Editing a minibinder against a DinB superfamily protein

The binder covers a mostly helical surface of its target, a DinB superfamily protein from Bacteroidota. Histidines, leucines and aromatic rings lie among charged residues there, and neighbouring loops complete the site. All structures and binding effects described here come from computation rather than measurement.

Target sequence: MLSSILASFYERDIRKLIEEINLFKNEENLWKTHGSLKNSSGNLALHIIGGTNYLFGTVLAQTGYVRDRDQEFIRKGVPRKDLVTQLEELIPIINKTVKDLTPDQLEADYPLVFDGAKRSKSYLFVQLLTHLNYHLGQVNYLRRVLE

The starting minibinder, 94 residues long: SRLSDPELRREVARAILELFETFEDFVDIEEYVDPEVLRRVRSLARKVLRGEGVSEEELEEARRIAREFAEELLKRGRGVNPAAVYRILRRLEQ

Structure prediction before any mutation:
Amino acid sequence: MLSSILASFYERDIRKLIEEINLFKNEENLWKTHGSLKNSSGNLALHIIGGTNYLFGTVLAQTGYVRDRDQEFIRKGVPRKDLVTQLEELIPIINKTVKDLTPDQLEADYPLVFDGAKRSKSYLFVQLLTHLNYHLGQVNYLRRVLE
Amino acid sequence: SRLSDPELRREVARAILELFETFEDFVDIEEYVDPEVLRRVRSLARKVLRGEGVSEEELEEARRIAREFAEELLKRGRGVNPAAVYRILRRLEQ
Repeated sequence: MLSSILASFYERDIRKLIEEINLFKNEENLWKTHGSLKNSSGNLALHIIGGTNYLFGTVLAQTGYVRDRDQEFIRKGVPRKDLVTQLEELIPIINKTVKDLTPDQLEADYPLVFDGAKRSKSYLFVQLLTHLNYHLGQVNYLRRVLE
Repeated sequence: SRLSDPELRREVARAILELFETFEDFVDIEEYVDPEVLRRVRSLARKVLRGEGVSEEELEEARRIAREFAEELLKRGRGVNPAAVYRILRRLEQ
């Protein structure tokens, strides 16, 4: 079923991001950029944490998470352990909000306007999965360049 | 420049904020605009809406940054809704 496939890929890529964060030999490199790149791996991780907590946790699961999107890109020096813990906490949120959706529930509209229009949950979930994988790739390359 | 007109100033400020709010959950704005610059631009627009002192020069620079972001969204074709971008861009430019 598509909902369980989506949830499994989210878990896969969240765990791969955790793995990438743990592969940094020098923790300070999580907060460095390279060349014309504007965002560090730590900031990309904070962005995934904040976006997933908000779009799945706050909006779909009513977890009460309050997003500060600006801080996802400005904040530095969050301990590696805290990044890993916060990423791990996303997995049960994804499972709660995605994994067991029926086909009808998956094709129902996401509660908020997205990209200037109403979109189905399936549309948003696929979009956000590709976004997660995109940033995972950026983190992988930043790690390999800096170390 | 028409940015001495109070109604136009507020209209431009609203368009700036709407541009970023419309796309922030879909687009990584920070790949186009430095995060600290983005924060300043949004702060300036909010000040205009509160009736606080913002010079014409400051607001014109904020408008330019927002316009450049909107134009990059259209050029890159990253699956954004171009009608939403054009609608906001028209308001930004008047």

Each step edits the current lead, the best design so far. Edits always refer to binder residues.

The binder is first changed by E31I and V80R. What follows for predicted binding is severe impairment. Loop residue E31 hydrogen-bonds to target Y134 and Q138, while V80, in another loop, only grazes target D115. The variant cannot be placed reliably on the target. Isoleucine cannot make glutamate's side-chain hydrogen bonds, a plausible cause, though the bulky arginine may contribute. Neither edit is kept.

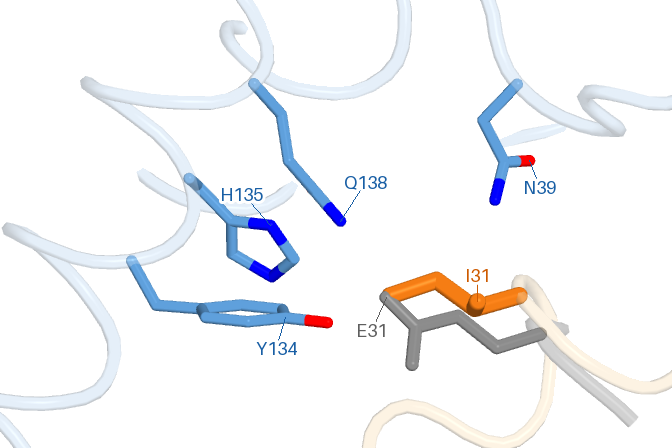
E31I with target N39, Y134, H135 and Q138; close-ups show the old side chain in gray, the new in orange and target residues in blue. The close-ups each come from a single predicted structure, whose polar contacts are dashed; only those that persist from model to model count as bonds in the text.

Following V33I and R39V, the complex shows improved binding in the model, and this variant becomes the current lead. In helix 2, R39 rests against target I74, whereas valine touches both D70 and I74. A compact, branched side chain may fit this patch better. Loop position 33 makes no lasting contact before or after, but an indirect contribution remains possible.

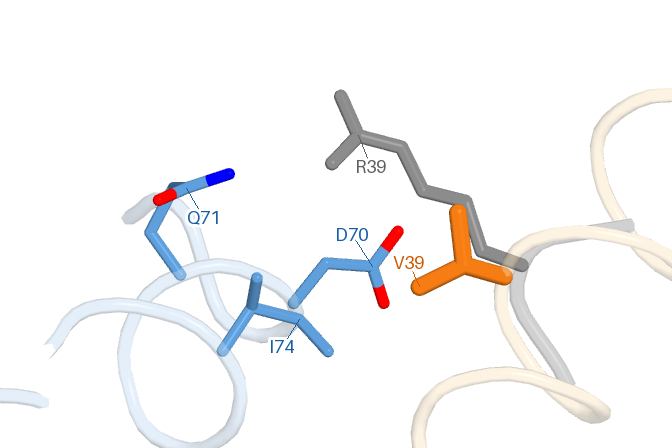
R39V with target D70, Q71 and I74.

As a result of E24R and E30H, predicted affinity decreases sharply. E24 in helix 1 lies against target R69 and shares a backbone hydrogen bond with it. Loop residue E30 forms a salt bridge to the same arginine and touches target F73. The variant has no dependable binding arrangement. Removing both acids and adding a positive charge beside an arginine is probably unfavorable, and the current lead stays.

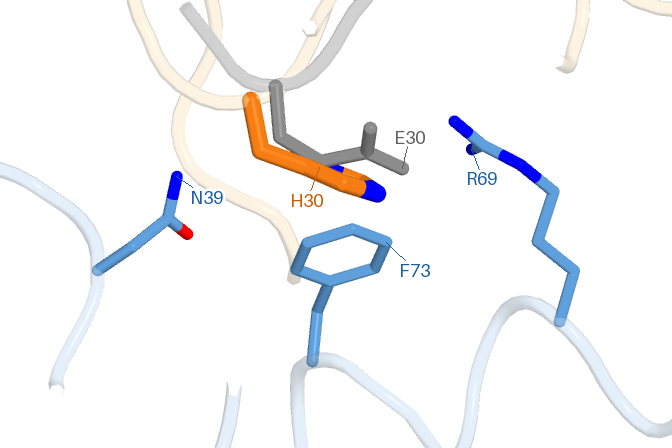
E30H with target N39, R69 and F73.

The next edits are E24V and A84E, with essentially no net effect on computed binding. V24 retains the contact and backbone hydrogen bond with target R69, suggesting that glutamate is dispensable here at this stage. Position 84, in helix 4, skims target D115 and G116 either way. Binder D25 gains a salt bridge to target R69 but loses touch with L55, so gains and losses may cancel. The edits are not carried forward.

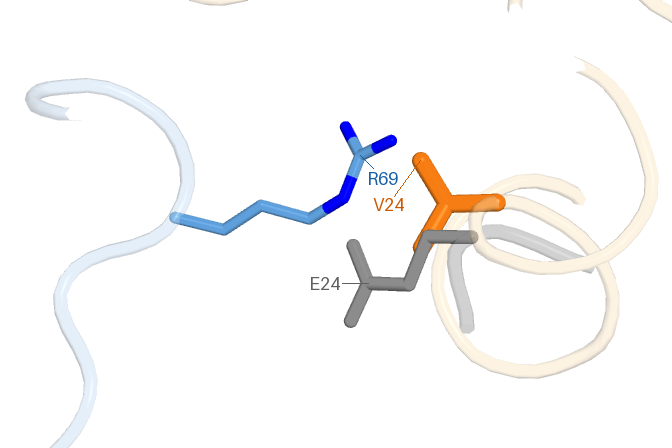
E24V with target R69.

Following D28S and V39E, the modelled complex shows greatly impaired binding. Loop residue D28 hydrogen-bonds to target H47, H131 and H135, a network that the shorter, neutral serine may not sustain. V39E puts an acid beside target D70, inviting repulsion. Either could explain why no convincing bound structure emerges, and both edits are dropped.

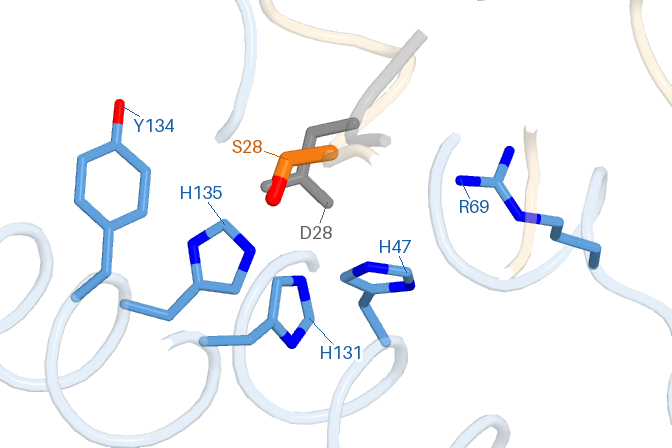
D28S, with the variant laid onto the earlier design's pose, near target H47, R69, H131, Y134 and H135.

As a result of E24P and E31D, expected affinity decreases. P24 preserves the contacts with target R69, although proline can strain a helix. D31 still hydrogen-bonds to target Y134, but no longer lies against it or reaches Q138, probably because aspartate is shorter. Binder D25 also loses its contact with target L55, and binder D28 its bond to target H47. The current lead stands.

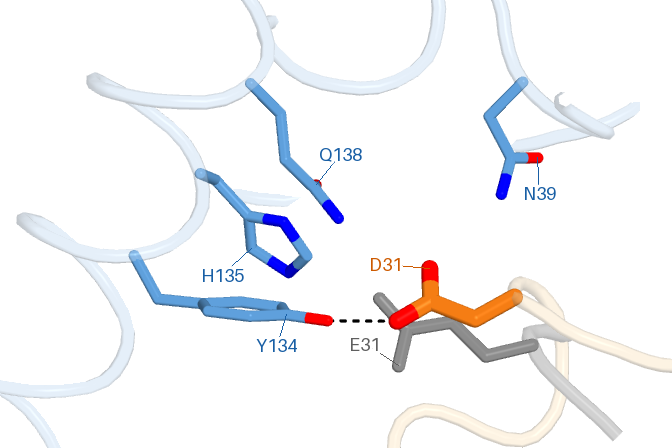
E31D with target N39, Y134, H135 and Q138.

The binder is next changed by E30I and N81G, and the prediction is impaired binding. I30 still touches target F73 and adds a backbone hydrogen bond with N39, but gives up the salt bridge to R69. In its loop, G81 loses asparagine's contact and backbone hydrogen bond with target D115. New salt bridges elsewhere, including binder R46 to target D70, apparently do not compensate. Neither edit is retained.

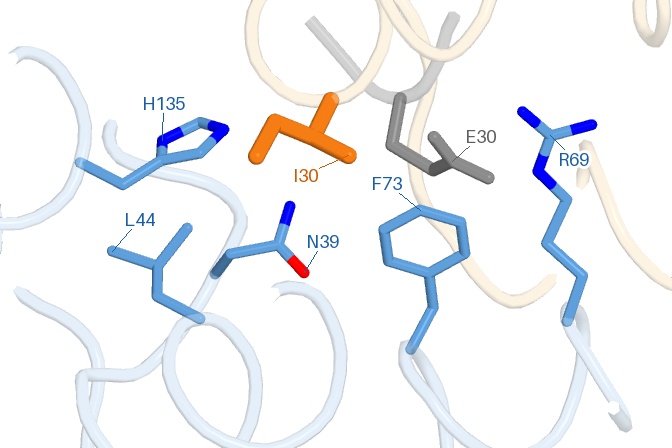
E30I with target N39, L44, R69, F73 and H135.

Following E21N and F23Y, both in helix 1, the complex shows improved predicted binding. E21 has no stable contact, whereas N21 settles against target R69 with a backbone hydrogen bond. Y23 keeps the ring contact with target D115 and adds a hydrogen bond, presumably through its hydroxyl. Nearby, binder E24 gains a salt bridge to target R69 and a backbone hydrogen bond with H47, while binder D28 gives up its histidine bonds, so that network appears replaceable. The separate effects of the edits are unknown, and both enter the current lead.

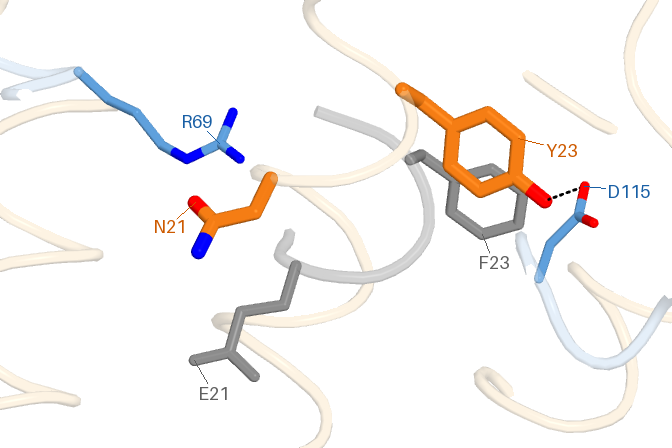
F23Y and E21N with target R69 and D115.

As a result of Y23F and E24Q, computed affinity falls steeply. Back as phenylalanine, residue 23 loses its hold on target D115. Q24 stays against target R69 but lacks the salt bridges that E24 now makes to R67 and R69, along with the backbone bond to H47. The hydroxyl, the charge or both seem to matter in this arrangement, so Y23 and E24 remain.

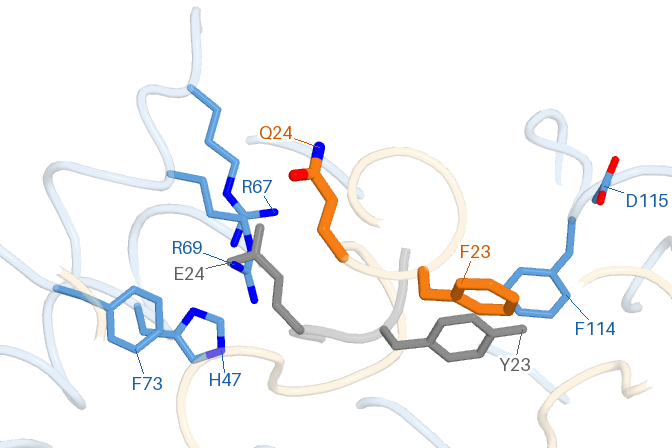
E24Q and Y23F with target H47, R67, R69, F73, F114 and D115.

The binder is then changed by E24D and E30R. What follows is a large predicted impairment. The shorter D24 keeps a salt bridge to target R69 but loses R67 and H47. E30, which by now hydrogen-bonds to the backbone of target K38 and N39, gives way to an arginine that turns to target H47 and F73. Binder F26 also leaves target L124 and Q127, suggesting that the disturbance spreads. Both edits are discarded.

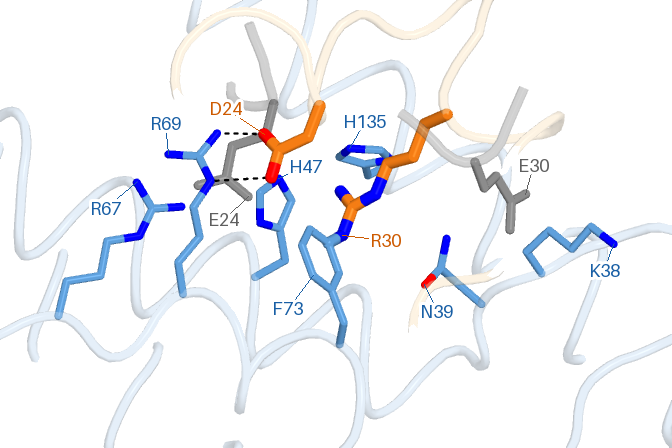
E30R and E24D with target K38, N39, H47, R67, R69, F73 and H135.

Following V27L and E30I, the complex shows much weaker modelled binding, and the binder's placement becomes uncertain. Loop residue V27 only brushes target H131, but a larger leucine might crowd the site. Isoleucine's side chain cannot replace the hydrogen bonds from E30 to the backbone of target K38 and N39, another likely cost. The current lead is unchanged.

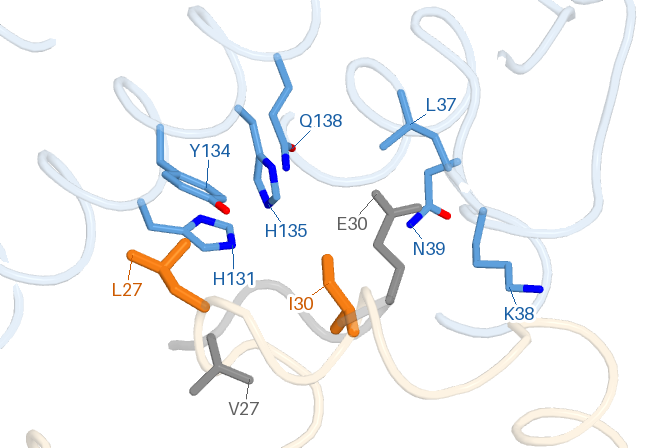
E30I and V27L with target L37, K38, N39, H131, Y134, H135 and Q138.

As a result of K75E and Y86R, predicted affinity increases, and the variant becomes the current lead. Neither position 75 in helix 3 nor position 86 in helix 4 holds a target contact, before or after. Elsewhere, binder D34 loses a salt bridge to target K38, and binder R42 approaches the like-charged target R69. These contacts do not explain the gain.

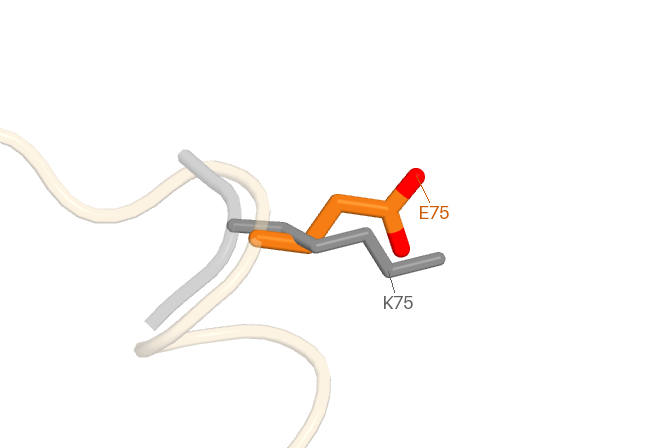
K75E, with no target residue close enough to be drawn.

The next step makes Y23R and P35Q, and computed binding is heavily impaired. Y23 offers target D115 both a ring and a hydrogen bond, while P35 in helix 2 nestles against target K38 and F73. No well-defined complex is obtained for the variant. Flexible polar side chains may be poor substitutes for these rigid shapes, even though arginine could pair with aspartate. The edits are set aside.

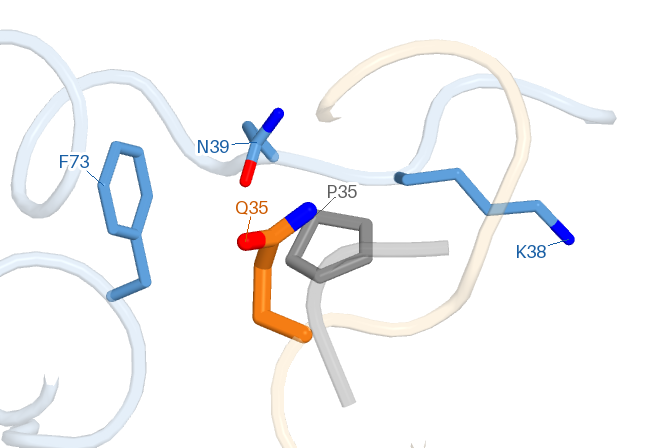
P35Q with target K38, N39 and F73.

Following Y23H and N81W, the complex is predicted to bind far less well. H23 makes only glancing contact with target R69 and D115, and W81 touches D115 without asparagine's hydrogen bonds. The binder shifts, and its N21 leaves target R69. Binder D28 regains bonds to target H131 and H135, but these seem not to offset the loosened grip on D115. Neither edit is kept.

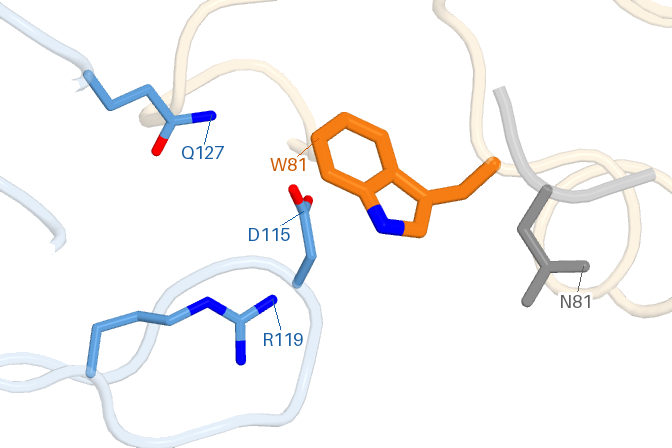
N81W, with the old binder laid onto the new pose, near target D115, R119 and Q127.

As a result of V39E and R42L, both in helix 2, expected affinity decreases greatly. V39 sits against target D70, F73 and I74, and R42 forms a salt bridge with D70. The variant finds no trustworthy position on the target. Adding an acid near D70 while removing its positive partner probably outweighs any relief of repulsion from target R69. The current lead stays.

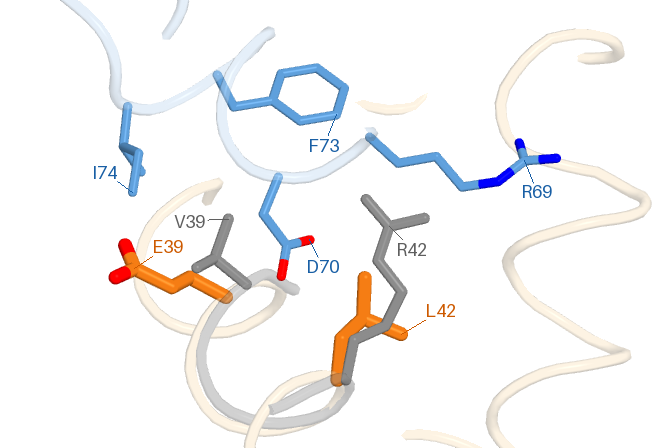
V39E and R42L, with the variant laid onto the earlier design's pose, near target R69, D70, F73 and I74.

The best design overall carries E21N, F23Y, V33I, R39V, K75E and Y86R. It is predicted to bind far better than the start, with a confidently modelled interface.

Final sequence: SRLSDPELRREVARAILELFNTYEDFVDIEEYIDPEVLVRVRSLARKVLRGEGVSEEELEEARRIAREFAEELLERGRGVNPAAVRRILRRLEQ

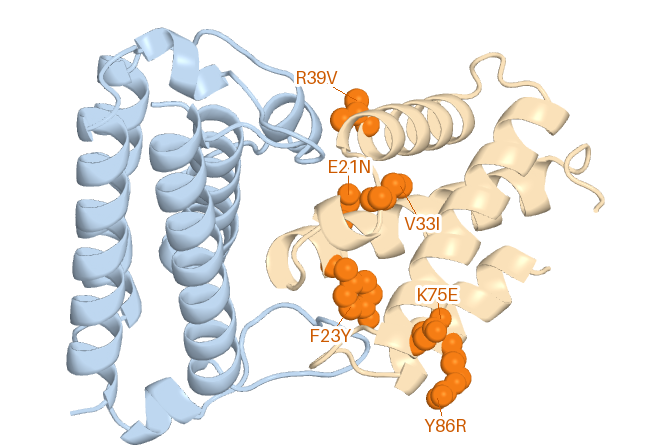
The whole final complex, with the target in pale blue, the binder in pale orange and side chains that differ from the start as orange spheres.

The predictions favor a helix 1 that meets target R69 with N21 and the acids E24 and D25, the last also bridging to target R67. Binder F26 supplies an aromatic ring for the patch of target F114, L124, Q127 and L128. Target D115 appears best served by neutral hydrogen-bonding partners, binder Y23 and N81.

In the loop after helix 1, the favored side chains are acids that accept hydrogen bonds: D28 for target Q138, E30 for target K38 and N39, and E31 for target Y134. In helix 2, nonpolar P35, L38 and V39 cover target F73, with V39 also reaching I74, while R42 and R46 pair with target D70.

The predictions argue against removing the loop acids, replacing Y23 or N81, or putting an acid at binder position 39. Position 24 tolerates valine early on, but glutamate looks preferable once its salt bridges form. Because the edits come in pairs, these preferences are inferences, and the joint gain from K75E and Y86R suggests that positions outside the interface also deserve attention.